Shaping a minibinder against phosphoribosyl-AMP cyclohydrolase

A surface made mostly of loops is an awkward thing to bind. Its exposed backbone groups need hydrogen-bond partners once water is displaced, while its scattered hydrophobic side chains need close-fitting cover. The site on phosphoribosyl-AMP cyclohydrolase from Syntrophotalea carbinolica posed both problems to a helical binder of 91 residues. All structures and binding effects described here came from computation, not measurement.

Target sequence: MIQIDFEKMGGLVPAIIQDYQTNEVLMVAFIDEKALKLTLETGKTWLFSRSRNKHWMKGEQSGNTQEVQEVYTDCDADALVIKVKQNGGAACHTGNRSCFYVRWEDGAWVEHSEPLFDPDEVYKK

Starting binder sequence: GESEEEEEELSKSERALLRQFRFPNFRKEFLKMLEKAERGVTLEELKKEAEEADDDILFNYYVFYYFYRKKGSAEELRRLAERLERIIESQ

In silico complex, binder last:
């Protein structure tokens, strides 16, 4: 049976979180075996906070929860793709639906941020 | 005519806040930050607390920060929050 290889990365595997309908990549997390077990058992994505040394369900406090639809591993079983139904408007704490809103263009990193709550507007004041 | 207008009078960002307010844990944390701000806790102190917590709490802080600054005072933000709570209660 295929076993997820947590040992390669010191107890962690990278997990790519994708919108299950659009395939938009929403975020990347590094999760341990317990987080994966909780994710599969509850049907919601669970993460690990290194700063708090604590597992937590993504969106529990914000409403931006992620309902698991499909889970894939790669050929070496050392990475995951988790396709989710993203509740709320933002997978990213910046208020963007995706954390991947900065694109390399013509030798520079360019922001394509579209948050409904634009913190940069208020910081300029 | 004089249809149900309260939700329709909200700005685009305020309608987004209403959607987040429907999540009880978000609403509770938002109102807790508001209560702290009403008692003189600064936005910088609230930011530090959120950064030490997790990305959910940090998201909640940035939503709070945006509306606090846009409204200009805790009093004005309290009025908005009470309006949103009335809309939710009526549904």
């Amino acid at each position: 049976m295929i076993q997820i290889d947590f040992e390669k990365m010191g107890g962690l595997v990278p997990a790519i979180i994708q919108d299950y309908q659009t395939n938009e990549v929403l975020m990347v997390a590094f999760i341990d075996e317990k987080a994966l077990k909780l994710t599969l058992e509850t049907g919601k994505t669970w993460l690990f906070s290194r700063s708090r040394n604590k597992h937590w369900m993504k969106g529990e406090q914000s409403g931006n929860t992620q309902e698991v639809q499909e889970v894939y591993t790669d050929c070496d079983a050392d990475a995951l793709v988790i396709k989710v139904k993203q509740n709320g408007g933002a997978a990213c704490h910046t208020g963007n639906r995706s954390c991947f809103y900065v694109r390399w263009e013509d030798g520079a990193w360019v922001e394509h941020s579209e948050p409904l709550f634009d913190p940069d507007e208020v910081y300029k004041k | 005519g004089e249809s149900e207008e309260e939700e329709e009078e909200l700005s685009k960002s305020e309608r987004a806040l209403l959607r987040q307010f429907r999540f009880p844990n978000f609403r509770k944390e938002f109102l807790k930050m508001l209560e702290k701000a009403e008692r003189g806790v600064t936005l910088e102190e609230l930011k530090k607390e959120a950064e030490e917590a997790d990305d959910d709490i940090l998201f909640n802080y940035y939503v709070f920060y945006y509306f606090y600054r846009k409204k200009g005072s805790a009093e004005e933000l309290r009025r908005l929050a009470e309006r949103l709570e009335r809309i939710i209660e009526s549904q």

Each variant was built from the best design so far, called the reference, and compared with it. Mutations always refer to the binder. Helix 5 of the binder supplied most of the initial contacts, joined by helices 2 and 3 and nearby loops.

The A16V, Q20N and N25F variant had a far looser predicted grip than the starting design, and no reliable bound structure emerged. In the binder, A16 had rested against target L116 and F117, while Q20 and N25 had hydrogen-bonded to the backbone of target S62 and E60, respectively. Asparagine has less reach than glutamine, and phenylalanine cannot supply such a bond, so lost backbone pairing was a plausible cause.

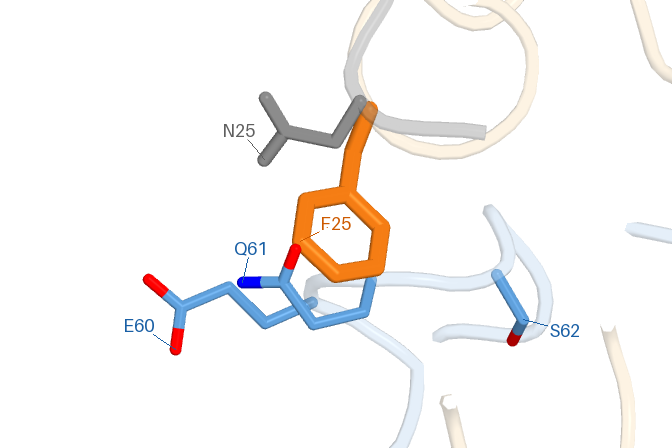
N25F near target E60, Q61 and S62, overlaid on the earlier pose, with the old side chain gray, the new one orange and target residues blue. Each close-up shows one of several predicted models, with close polar atoms joined by dashes; the discussion ignores those that don't recur across predictions.

D55L and N60S, both in helix 5, made the binder much less sticky in the prediction and left its placement uncertain. Binder D55 had touched target H93, and binder N60 had hydrogen-bonded to the backbone of target Q61 while lying against S62. Serine may have been too short for that bond, although leucine could also have disturbed the start of the helix.

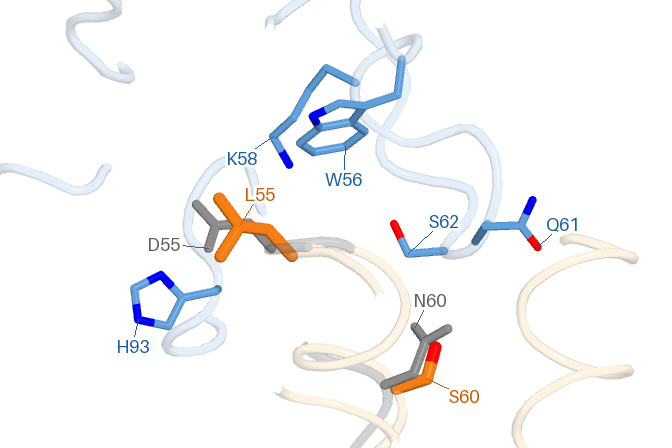
D55L and N60S with target W56, K58, Q61, S62 and H93.

With S13N, A53E and Y66I, the modelled interaction was strengthened, and this variant became the reference. In helix 2, binder S13 had only grazed the target, whereas N13 lay against target F117 and D118 and bonded to the D118 backbone. In helix 4, binder E53 formed a salt bridge with target R52 that alanine could not make. Binder I66 kept contact with target F117 but gave up V122. The new polar bonds may have outweighed the lost packing, though no mutation was tested alone.

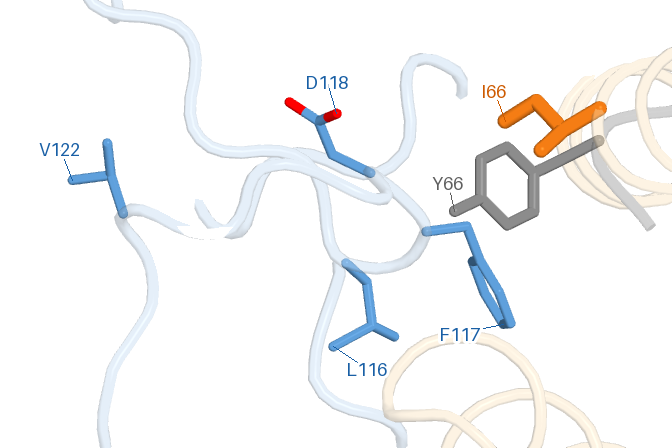
Y66I with target L116, F117, D118 and V122.

E52D, D56F and I66T signalled a large loss of predicted affinity, with no dependable complex. Binder D56, early in helix 5, had formed a salt bridge with target K58 and hydrogen bonds to the backbone of target G59, E60 and Q61. A phenyl ring can replace none of these. Threonine also offered target F117 less hydrophobic surface. Binder E52 had bonded to target S51 through its backbone, which aspartate could in principle still do.

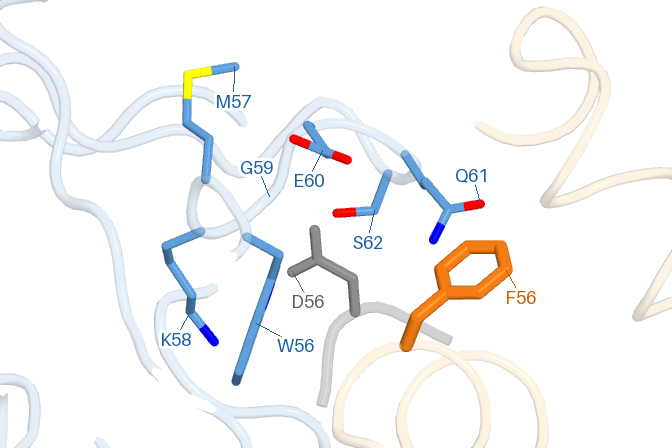
D56F with the target stretch from W56 to S62.

The A16I, F26L and E52I variant was predicted to hold the target far more loosely, and could not be placed with confidence. Binder F26, in helix 3, had lain against target S62 with its backbone bonded to that of Q61. Leucine may have supported this arrangement poorly, or isoleucine at binder position 16 may have crowded target F117. The backbone contact at binder position 52 offered little explanation.

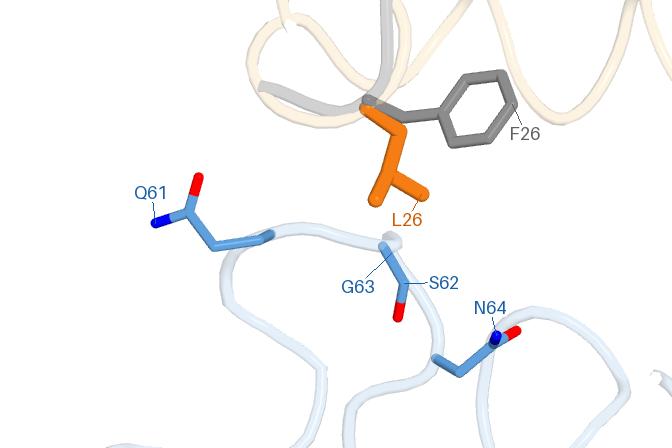
F26L overlaid on the earlier pose, with target Q61, S62, G63 and N64.

F23Q, F26I and N60Y rendered the binder much less sticky by computation, again without a trustworthy structure. The binder's loop residue F23 had covered target G63, and F26 had covered target S62. Flat rings can lie closely over such small residues. Both rings were removed, and a bulky tyrosine replaced the amide that had bonded to the target Q61 backbone, so any of these changes could have mattered.

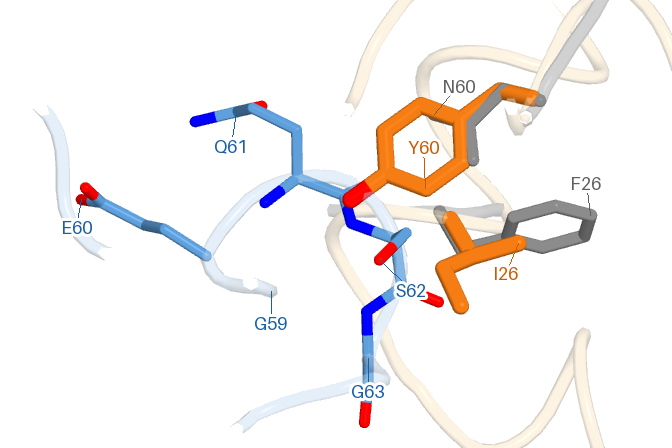
N60Y and F26I overlaid on the earlier pose, with target G59 through G63.

In the A16I and F26W variant, the predicted interaction was greatly weakened. Binder I16 reached target L116 as well as F117, and binder W26 touched target Q61 and S62, but the backbone bond at position 26 disappeared. Binder N25 lost its bond to target E60, and the salt bridge with target K58 passed from binder D56 to D55. The larger side chains apparently bought packing at the cost of polar alignment.

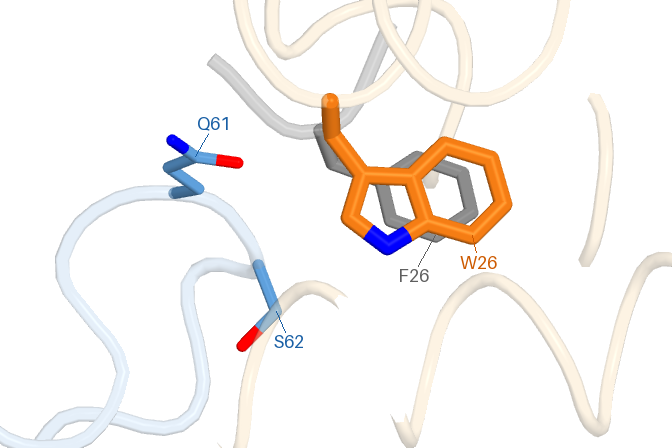
F26W with target Q61 and S62.

I57M and V63A, both in helix 5, brought a gain in predicted affinity and were carried forward. Neither changed partners: binder M57 still met target Q61, and binder A63 still met target F117. Elsewhere, binder F59 gained contact with target L116, binder R69 with target V122, and binder K70 bonded to the target E121 backbone. Removing β-branched side chains, which suit helices less well, may have let this helix settle more closely.

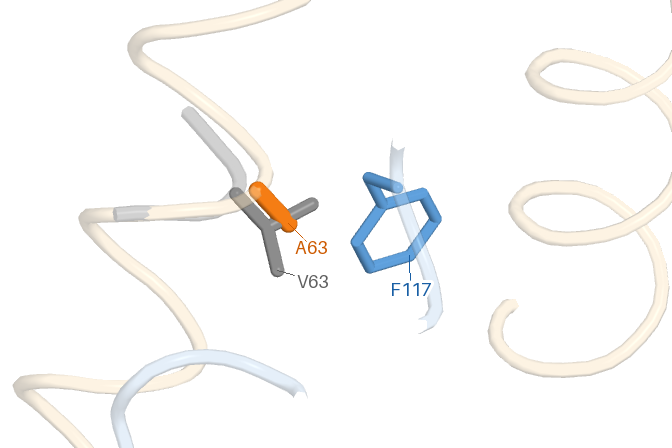
V63A with target F117.

The F23S, D55Q and A63M variant's computed grip was far looser. Binder S23 scarcely reached the target, where phenylalanine had covered G63 and G88. Binder Q55 gained a hydrogen bond to target H93 but lost target W56. Binder M63 still touched target F117, yet binder A16 and L17 no longer did, suggesting that the longer side chain had displaced its neighbours from that ring.

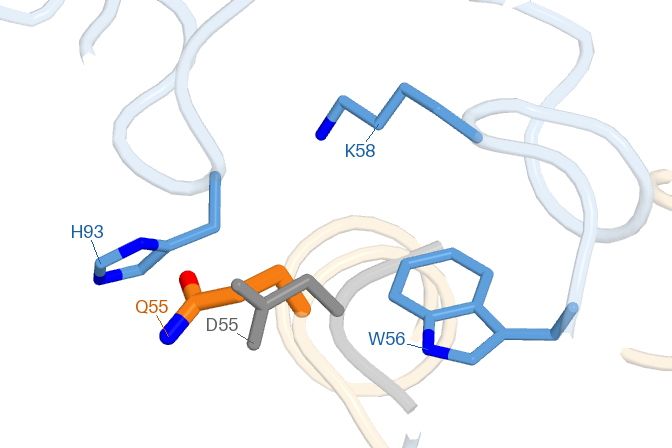
D55Q with target W56, K58 and H93.

L17V, D56L and F59Y were predicted to make the binder far less sticky, and no convincing complex was found. Binder F59 had nestled among target S62, A90, H93, G95, L116 and F117, where an added hydroxyl might have lacked room or a partner. Leucine also removed the charge at binder position 56, and valine shortened a side chain that had reached target F117.

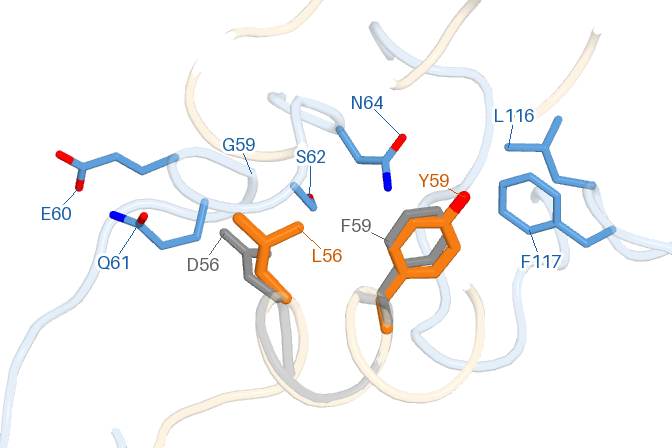
F59Y and D56L overlaid on the earlier pose, with target G59 through S62, N64, L116 and F117.

With E29Y and F59S, the modelled interaction was severely weakened and the binding position became uncertain. Binder E29, in helix 3, had only brushed target Q61, so it had little contact to lose, though tyrosine might have crowded it. The likelier problem was that serine vacated most of the space filled by the binder's F59 ring.

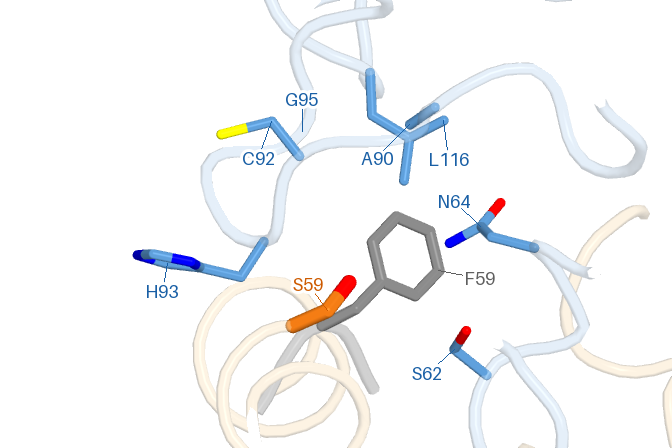
F59S with target S62, N64, A90, C92, H93, G95 and L116.

E29Q and D56L pointed to a loss of predicted affinity. Binder L56 still lay against target W56, E60 and Q61, but the salt bridge and the bonds to the target backbone were gone. Binder Q29 gained a hydrogen bond to target Q61, and binder D54 and D55 found new polar partners. These gains apparently could not replace a carboxylate that matched both a lysine and a run of backbone groups.

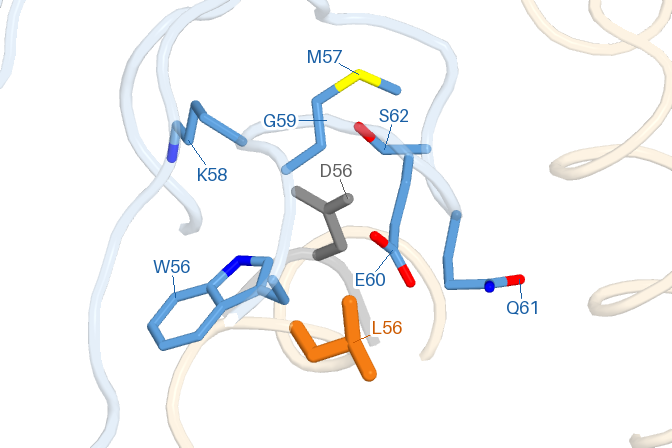
D56L with target W56 through S62.

The K32E and K70Q variant's predicted grip was about as tight as before, and the reference stayed. Binder position 32 made no lasting target contact with either charge. Binder Q70 lost the lysine's bond to the target E121 backbone, suggesting that this peripheral bond contributed little in that design.

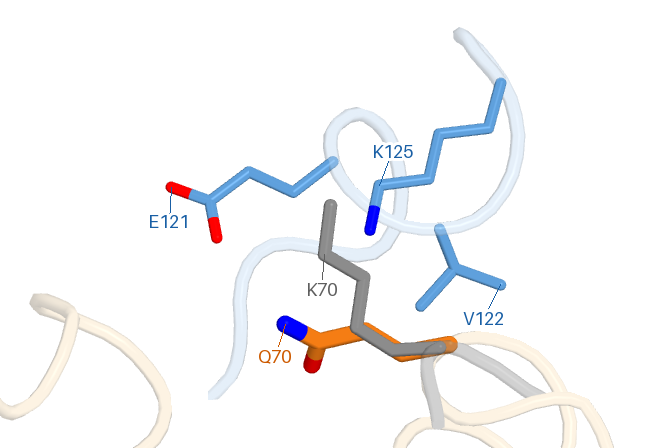
K70Q with target E121, V122 and K125.

Q20E, E53D and F67Y left the binder far less sticky in the model, with no well-defined placement. Binder Q20 had bonded to the target S62 backbone, and glutamate, although similar in shape, lacks the amide's hydrogen-bond donor. Tyrosine added a hydroxyl where binder F67 had met target F117. Binder E53 by now held target R52 through a backbone bond, so the effect of shortening it was unclear.

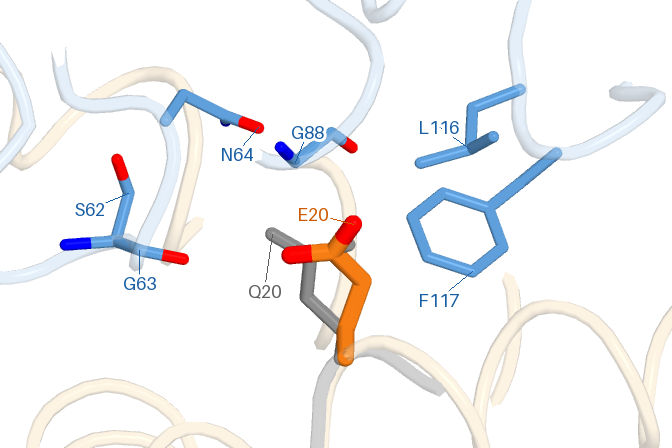
Q20E overlaid on the earlier pose, with target S62, G63, N64, G88, L116 and F117.

In the L17W, M57Y and F67I variant, the computed interaction was much weakened. Binder W17 and Y57 kept their respective partners, target F117 and Q61, whereas binder I67 no longer reached F117 consistently. That lost contact and the added aromatic bulk may both have hurt, but the contacts did not fully explain so large a drop.

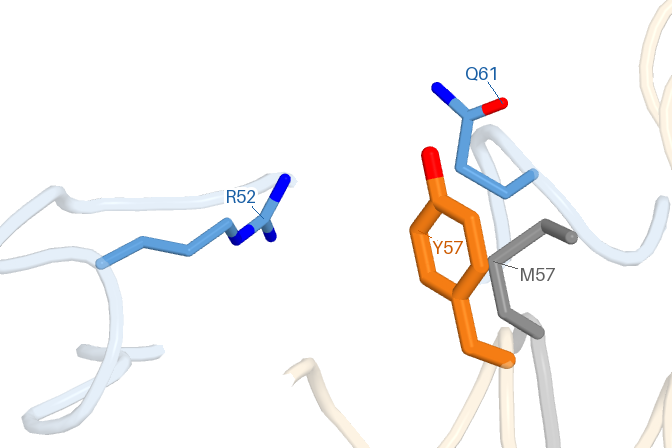
M57Y with target R52 and Q61.

E53A, A63V and I66Y, each restoring a starting residue, lowered predicted affinity. Binder A53 kept the backbone bond to target R52, and binder V63 still touched target F117. Binder Y66 traded target P119 for V122 and bonded to E121, but binder L17 lost target F117 and binder D55 lost target H93. This fitted the idea that smaller residues at positions 63 and 66 allowed better seating overall.

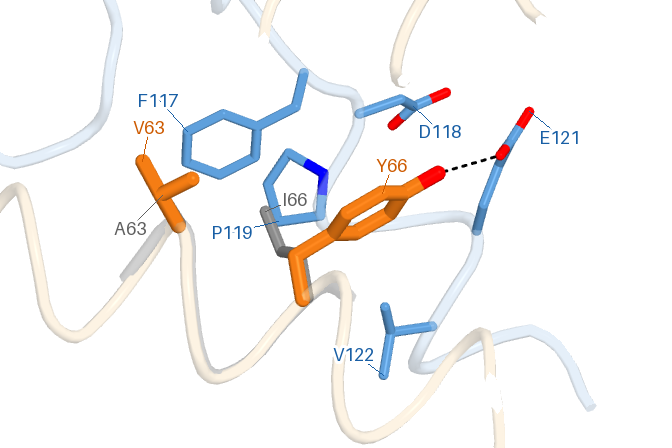
I66Y and A63V with target F117, D118, P119, E121 and V122.

E51Q, F59M and R69W indicated a steep fall in predicted affinity and gave no reliable complex. Binder E51 had bonded through its backbone to target R52, and binder R69 had touched target V122. Methionine kept position 59 hydrophobic but lacked a flat ring. Together with the tyrosine and serine variants, this suggested a need for phenylalanine's shape, though other mutations accompanied it each time.

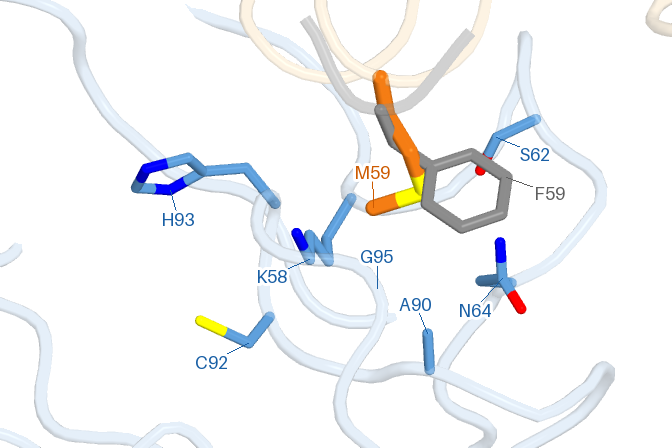
F59M with target K58, S62, N64, A90, C92, H93 and G95.

The E29N, Y62R and F67M variant had a tighter predicted grip and became the reference. Binder N29 hydrogen-bonded to target Q61, including its backbone, where glutamate had barely reached. Binder R62 kept tyrosine's packing on target T94 and added a bond to its backbone. Flexible M67 maintained the binder's contact with target F117. Binder K12 and N13 also gained bonds to target E121, while binder F26 lost its backbone bond to target Q61. On balance, better pairing with the target's loops probably helped.

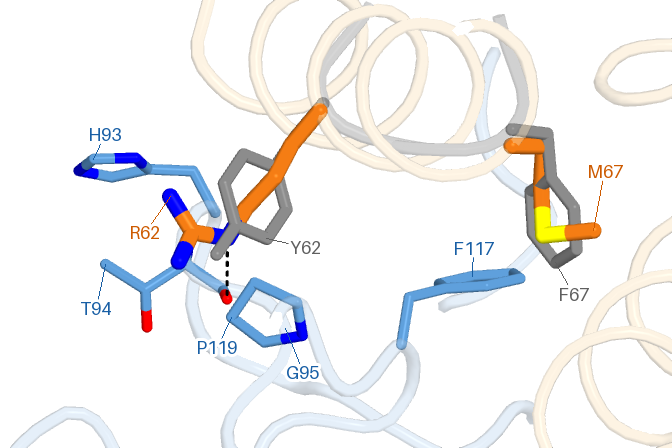
Y62R and F67M with target H93, T94, G95, F117 and P119.

That variant was the best overall, with a confidently modelled interface and far better predicted binding than the start. It carried S13N, E29N, A53E, I57M, Y62R, V63A, Y66I and F67M.

Final binder sequence: GESEEEEEELSKNERALLRQFRFPNFRKNFLKMLEKAERGVTLEELKKEAEEEDDDMLFNYRAFYIMYRKKGSAEELRRLAERLERIIESQ

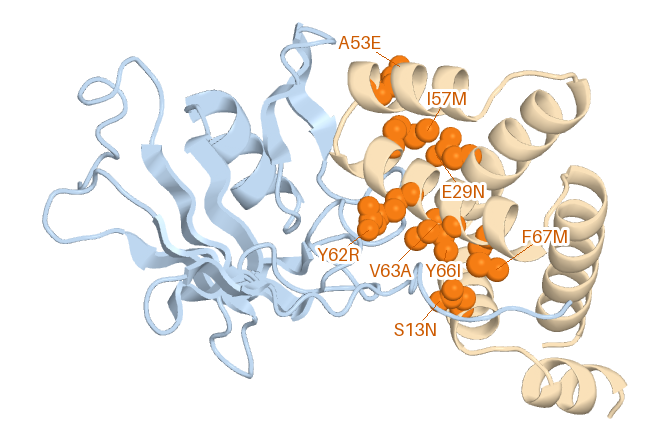
The final complex, with the target pale blue, the binder pale orange and side chains that differ from the start as orange spheres.

The predictions favored a binder that satisfied the target's exposed backbone. Along target K58 to S62, that meant aspartate at binder position 56 and amides at 20, 25, 29 and 60. Asparagine at binder position 13 and arginine at 62 served the same purpose at target D118 and T94. Phenylalanine was favored at binder position 59, beside target H93 and G95, and at 23 and 26, over target G63 and S62.

Around target F117, the predictions favored modest hydrophobic side chains on the binder: alanine at 16 and 63, leucine at 17, isoleucine at 66 and methionine at 67. They argued against adding bulk there, replacing the phenylalanines at 23, 26 and 59, or trading backbone-binding polar groups for hydrophobic ones. Because every variant combined mutations, these preferences remained inferences, strongest where several variants agreed.